Mutations in a minibinder against Regulator of nucleoside diphosphate kinase

A lone tryptophan lay on a strand of the binding site, among hydrophobic side chains, prolines and charged residues. It belonged to our target, the bacterial Regulator of nucleoside diphosphate kinase, and facing it was a 65-residue minibinder. Every structure and binding change here was predicted computationally, not observed in an experiment.

The target sequence was: MYASTVKKLHDLSAIHLGEGDLERLREVVDRHAAGRDAAAAAQLEAELDRAVILPAGALPRDLVAMGSRVVFEDETGKRRDVQLVYPWEADPPRGRISVLAPVGAALLGLSVGQSIDWPLPGGRNAALTIVAVAQDGGSNDMNPLAD

The starting binder was: SREEMRRQRRDAEELYRAMKEAGIEEDAIRFIFLAFPDPERVLEKFKKYKREGRLDEFLRETARR

The two are predicted to dock like this:
């Protein structure tokens, strides 16, 4: 349904995450711990607490990480392409989806072939399957703290 | 909190129903729910744009291009 109720349909293994992404994502969690995004921030924090941290460049090519361009397919066969970004980089109409958005939080750390089950309003469900990932370092270079 | 969760669920259900009643395509509705973390803010925006006759602009700002 919303960030706090997104259900992963695959194994419970810890997500893999780059060291720089961890630092920035913990800052996101801290900044959003209260307020309307608190549930999403709490879910993200739980994922970060159990993440396996890898050096830059060591992330598998099929793994969704911050900045990844992702193609996913829903249960109706509709494909969407998005880029997973930090909240300050969000621009949903252009496909730049915040990690705090429901789909963004659920995509982080998934690999090609994995799926999530995502409740929609009215008792409906969506199932989203990762069909392609491209690693894109551009969003990391645009971090406001780096500029 | 459980109270915040219930409010978010109610706002999400109201938003979904309102967008359906306005004739917004299911694909666009699904994307909006995937892409935005706060159904209350999206609902407030939707209501404002609907009152102003600007739902086409609402979709340009919230739905996938």
């Amino acid at each position: 349904m919303y960030a706090s109720t997104v259900k992963k349909l695959h194994d419970l293994s810890a997500i893999h995450l780059g060291e720089g992404d961890l630092e920035r994502l913990r800052e996101v969690v801290d900044r959003h711990a209260a307020g309307r995004d608190a549930a999403a921030a709490a879910q993200l924090e739980a994922e970060l607490d159990r993440a396996v941290i890898l050096p830059a460049g060591a992330l598998p090519r099929d793994l969704v990480a911050m900045g990844s361009r992702v193609v996913f397919e829903d249960e109706t066969g509709k494909r969407r392409d998005v880029q997973l970004v930090y909240p300050w980089e969000a621009d949903p109409p252009r496909g730049r989806i915040s990690v705090l958005a429901p789909v963004g939080a659920a995509l982080l750390g998934l690999s090609v072939g994995q799926s999530i089950d995502w409740p929609l309003p009215g008792g409906r469900n969506a199932a989203l399957t990762i069909v392609a990932v491209a690693q894109d370092g551009g969003s990391n270079d645009m971090n406001p703290l780096a500029d | 909190s459980r109270e915040e969760m219930r409010r978010q669920r109610r706002d999400a259900e109201e938003l979904y129903r309102a967008m359906k009643e306005a004739g917004i395509e299911e694909d666009a509705i699904r994307f909006i729910f995937l892409a935005f973390p706060d159904p209350e803010r999206v609902l407030e925006k939707f209501k404002k744009y609907k009152r102003e006759g600007r739902l086409d602009e609402f979709l340009r700002e919230t739905a996938r291009r």

The binder's second helix presented F31 to target P92 and I97, and L34 to target V103 and that tryptophan, W118. Each mutant was built on and compared with the baseline, meaning the best design up to that point.

The first mutant was R9→A/L34→R. Binder R9, in the first helix, had touched target M1, while L34 had packed against target F72, V103 and W118 and shared a backbone hydrogen bond with V103. For this variant, predicted binding deteriorated sharply. No reliable pose emerged. Burying a charge among hydrophobic residues was a plausible cause, although the mutations were not tested separately.

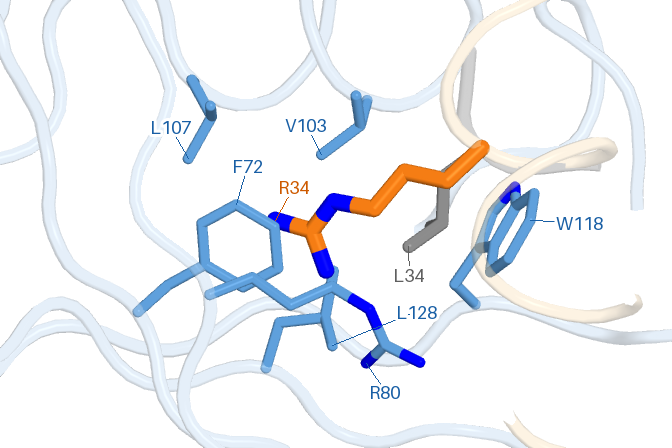
L34→R laid onto the earlier design's pose, with the old side chain gray, the new one orange, and target residues including F72, V103 and W118 blue. The close-ups each come from a single predicted structure, whose polar contacts are dashed; the description keeps to bonds found in a majority of the models.

F31→W enlarged the binder ring that rested on target P92 and I97. Once it was in the sequence, computed affinity was about the same. The tryptophan also reached target R80, V82 and G95, but binder Y16 lost its hold on target R124, perhaps offsetting any gain. The baseline kept phenylalanine.

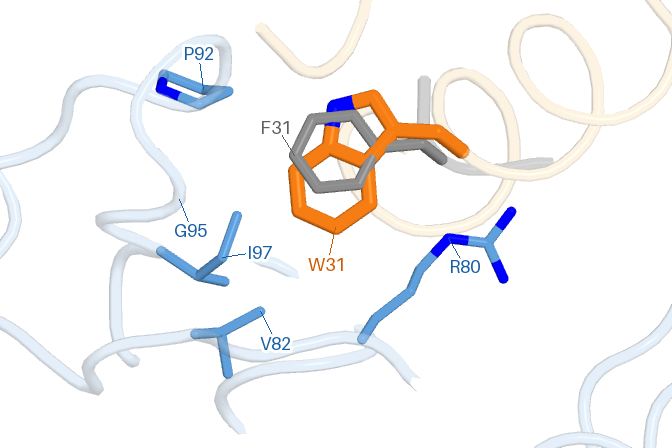
F31→W with target R80, V82, P92, G95 and I97.

In F33→L/R64→L, the binder's helical F33 had leaned on target P121. Its R64, in the terminal loop, had formed a salt bridge with target D81, hydrogen-bonded to the backbones of D81 and P93, and touched G95. When the binder took on both, its predicted engagement was enhanced, and this became the baseline. L33 kept P121 and made a backbone hydrogen bond with target Y2, while L64 settled against target R80. Removing a positive charge near R80 may have helped, but neither mutation could be credited alone.

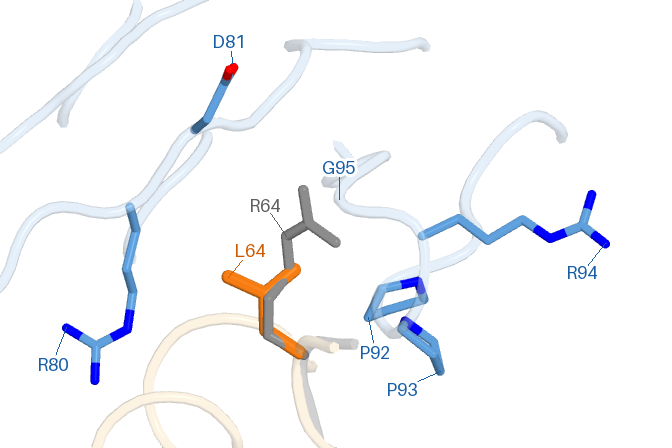
R64→L with target R80, D81, P93 and G95.

L64→Y replaced that new leucine beside target R80. For this variant, modelled binding persisted largely unchanged, so leucine stayed. The tyrosine retained R80, touched target G95 and hydrogen-bonded to the backbone of D81, additions that apparently counted for little.

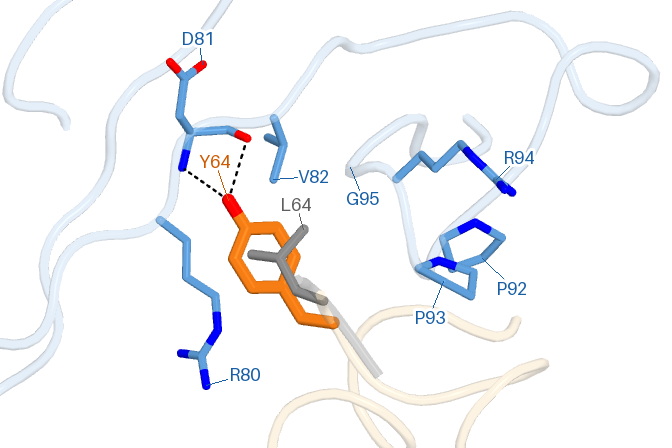
L64→Y with target R80, D81 and G95.

F36→Y added a hydroxyl to a binder loop residue lying against target P92. With it in the sequence, predicted affinity was higher, and Y36 joined the baseline. The ring still lay against P92, as aromatic rings often do with proline. No new contact explained the improvement.

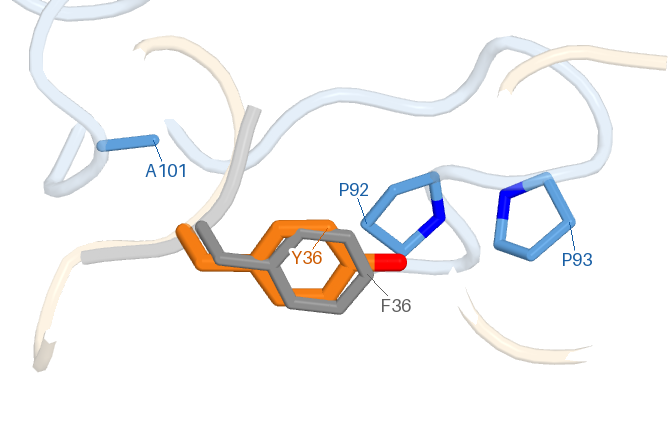
F36→Y with target P92, P93 and A101.

L33→M/L34→F changed neighbours in the second helix. In this baseline L33 only grazed target Y2 and P102, whereas L34 pressed on target V103 and W118. With both mutations, engagement was expected to be preserved, and the baseline stood. The methionine remained peripheral. The phenylalanine kept leucine's contacts and added target L128, suggesting room for a larger hydrophobic group.

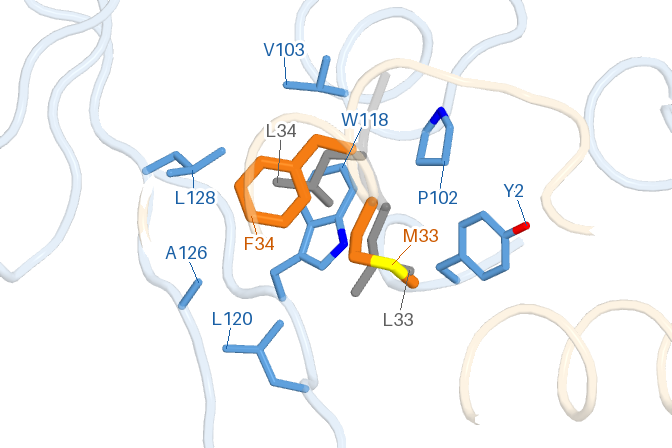
L33→M/L34→F with target Y2, P102, V103, W118 and L128.

F31→Y/L34→F paired the same replacement of L34 with a change to the ring touching target R80, P92 and I97. For this variant, predicted binding stayed about level, and neither mutation was kept. Y31 gave up R80 but hydrogen-bonded to the P92 backbone, while F34 added target F72. Both seemed to preserve the essential hydrophobic packing.

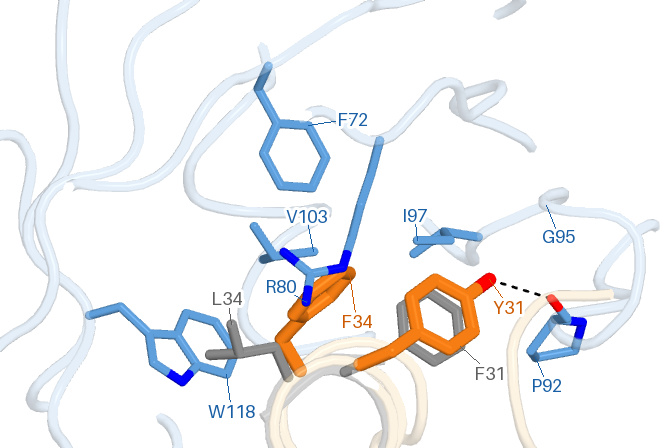
F31→Y/L34→F with target F72, P92, I97, V103 and W118.

D38→N neutralized a binder loop residue that had formed a salt bridge with target R36. Once it was in place, computed affinity was essentially unchanged, and D38 remained. The asparagine only brushed target R36 and D37, while binder Y16 gained contact with target R124. The salt bridge therefore looked dispensable.

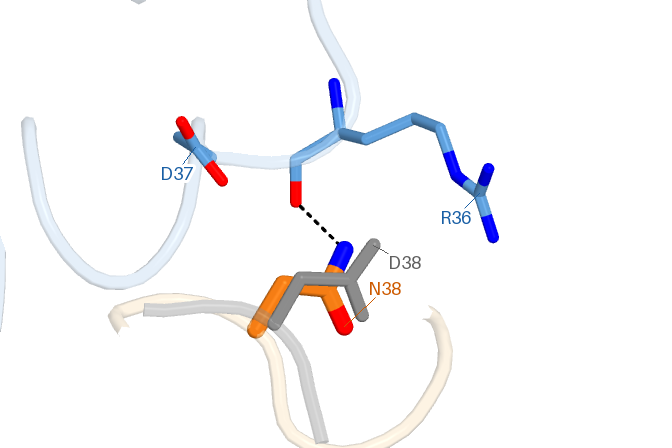
D38→N with target R36 and D37.

Q8→Y/L64→E altered a first-helix glutamine that skimmed target R36 and A39, along with the leucine against target R80. When the binder took these on, modelled engagement was preserved, and the baseline held. Y8 scarcely reached target P102 and W118, and binder E64 and D27 both gained salt bridges to R80. The cost of drawing charges out of water may have cancelled their attraction.

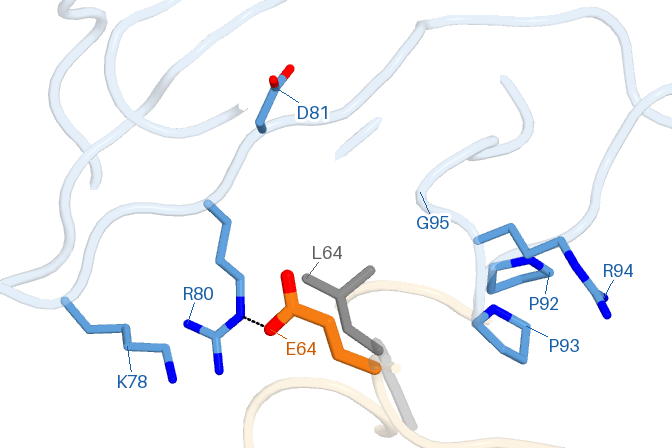
L64→E with target K78, R80 and D81.

In R9→L/A35→F, binder R9 had touched target M1, and the small A35, on the second helix, had sat just within reach of target P92, I97, A101 and V103. For this variant, binding was predicted to deteriorate greatly. L9 met target Y2, F35 pushed against F72, I97 and V103, and binder P37 lost target D37 and L100. The bulky ring may have levered the adjoining loop away, though losing R9 could also have mattered.

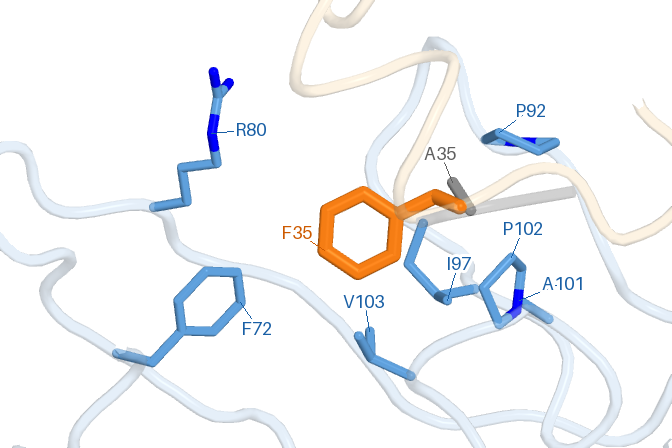
A35→F with target F72, P92, I97 and V103.

F31→V put a short, branched side chain where the binder's ring had met target R80, P92 and I97. With valine in the sequence, predicted affinity was far lower. The binder could not be placed with confidence. Since tryptophan and tyrosine had been tolerated, valine probably lacked the reach and broad face this patch needed.

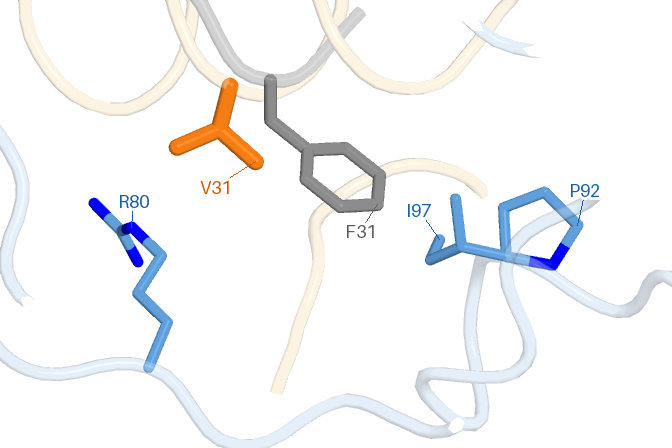
F31→V with target R80, P92 and I97.

E4→A/E40→G removed acidic side chains from the binder's first and third helices. E4 had lightly touched target G35 and R36, and E40 had no consistent partner in this baseline. With the pair in place, predicted engagement was enhanced, and both were carried forward. A4 grazed target A39 and G40 grazed R36, while binder E44 gained a salt bridge to R36. Trimming negative charge may have let this region settle more comfortably near target D37, but the individual contributions were unresolved.

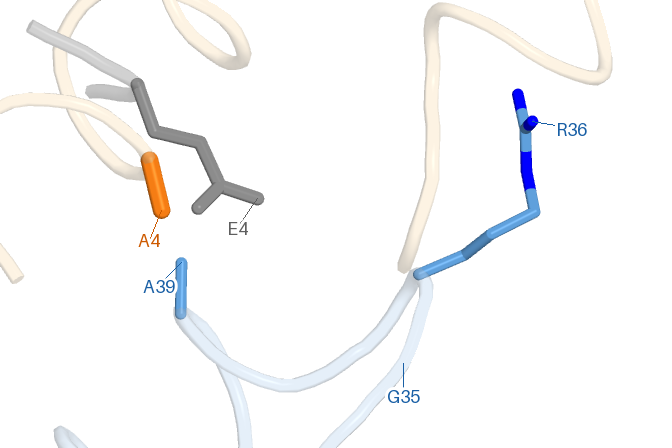
E4→A with target G35, R36 and A39.

P37→N/A63→K changed binder loop residues: P37 had nestled against target D37, L100 and A101, and A63 had hardly reached target P93. For this variant, modelled binding deteriorated. N37 hydrogen-bonded to D37 and kept L100 but lost A101, while K63 stayed marginal. The new bond perhaps failed to repay the loss of proline's rigidity.

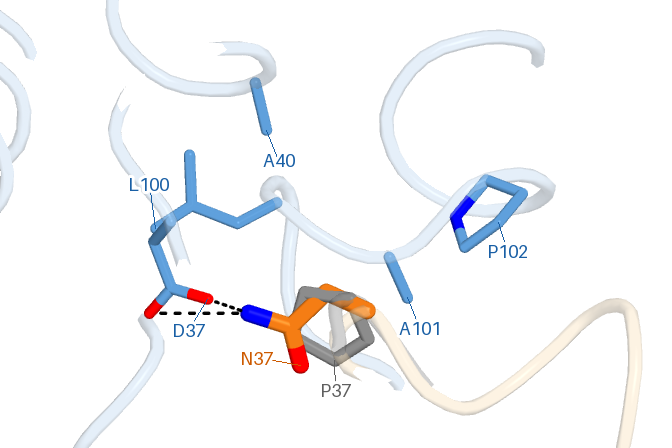
P37→N with target D37, L100 and A101.

M5→F/P37→N replaced the same proline together with a first-helix methionine that brushed target A39 and Q43. Once these were in the sequence, computed affinity was lower. F5 touched target T5, and N37 bonded to target D37 while keeping both L100 and A101. A decline even with those contacts intact pointed toward proline's shaping of the loop, although P37→N was never tested alone.

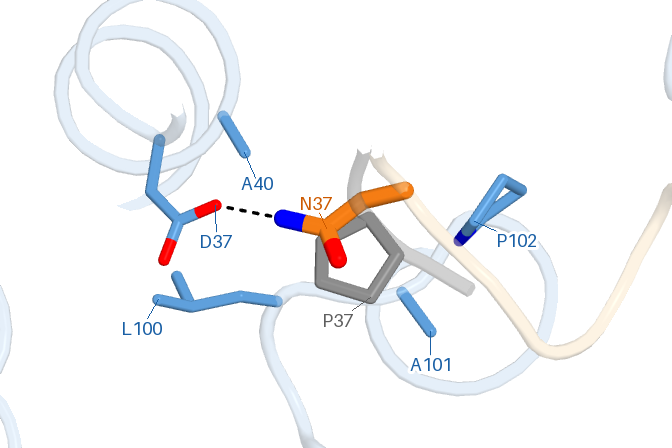
P37→N with target D37, A40, L100, A101 and P102.

Y16→W/L33→Y enlarged binder residues around target P121. Y16, in the first helix, had also touched target R124, and L33 in this baseline also touched L120. When the binder took on both, its expected engagement was impaired. The new rings kept those partners and W16 added L120, but binder E13 lost P121 and binder D27 lost its salt bridge to target K78. The extra bulk may have disturbed the fit elsewhere.

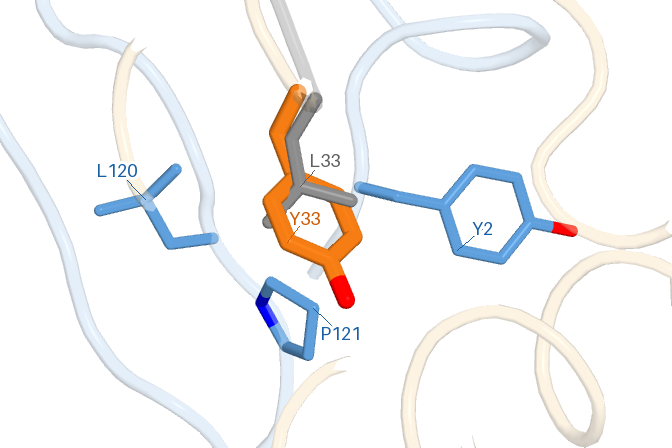
L33→Y with target Y2, L120 and P121.

F31→I exchanged the ring against target R80, P92 and I97 for a branched aliphatic side chain. For this variant, predicted binding deteriorated. Isoleucine retained only R80, and backbone hydrogen bonds disappeared between binder D27 and target R80 and between binder R65 and target P93. The loss was milder than valine's on the earlier baseline, but again suggested a need for an aromatic ring.

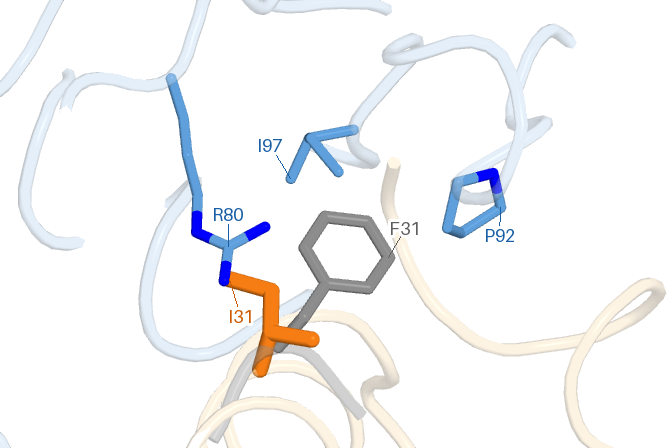
F31→I with target R80, P92 and I97.

In L34→E/L64→F, binder L34 had contacted target V103, W118 and L120, and L64 had rested on target R80. With these in the sequence, modelled affinity was far lower. The binder shifted, leaving E34 only grazing L120, without its backbone bond to V103, while F64 met target R80, V82 and W118. As with arginine, the hydrophobic patch probably rejected a charge at position 34, though each charge had arrived with another mutation.

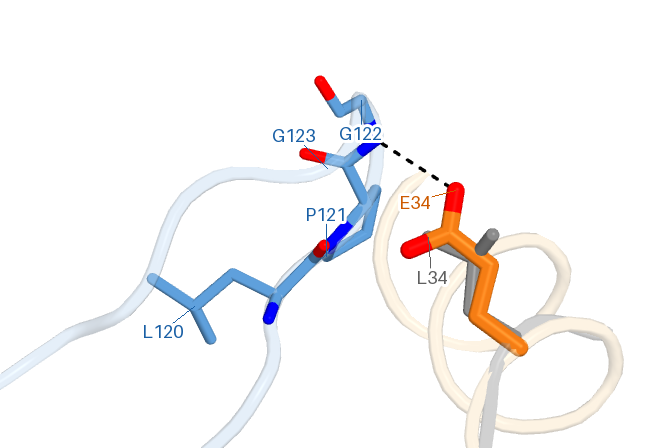
L34→E, with the old binder laid onto the new pose, beside target L120, P121, G122 and G123.

The best design overall carried E4→A/F33→L/F36→Y/E40→G/R64→L and was predicted to bind far better than the start. Its sequence was: SREAMRRQRRDAEELYRAMKEAGIEEDAIRFILLAYPDPGRVLEKFKKYKREGRLDEFLRETALR

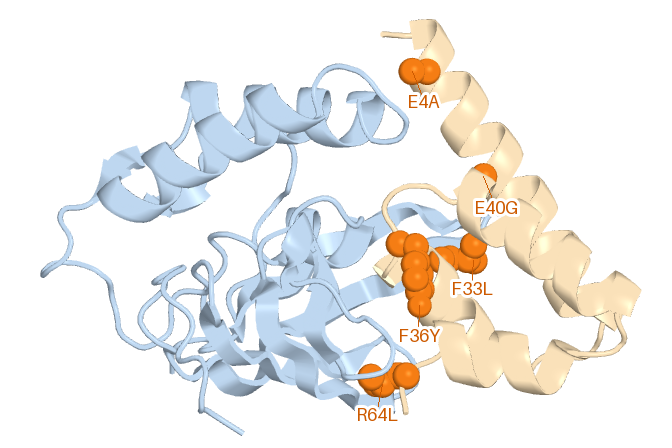
The whole final complex, with the target pale blue, the binder pale orange, and side chains that differ from the start as orange spheres.

What, then, did this target want? The predictions favored an interface carried by the binder's second helix, with an aromatic residue at position 31 against target P92 and I97, and leucine or phenylalanine at 34 against target V103 and W118. In the adjoining loop they preferred tyrosine at 36. Paired mutations also suggested keeping alanine at 35 and proline at 37, using leucine at 33, replacing arginine at the otherwise tolerant position 64, and dropping the glutamates at 4 and 40.

Around that core, binder E26, D27 and R30 paired with target R124, K78 and D74/E75 respectively, though their importance went untested. Adding contacts was often not enough to improve computed binding. The predictions disfavored branched aliphatic residues at 31 and, on the evidence of paired mutations, either charge at 34, bulk at 35, and larger side chains at 16 and 33 together.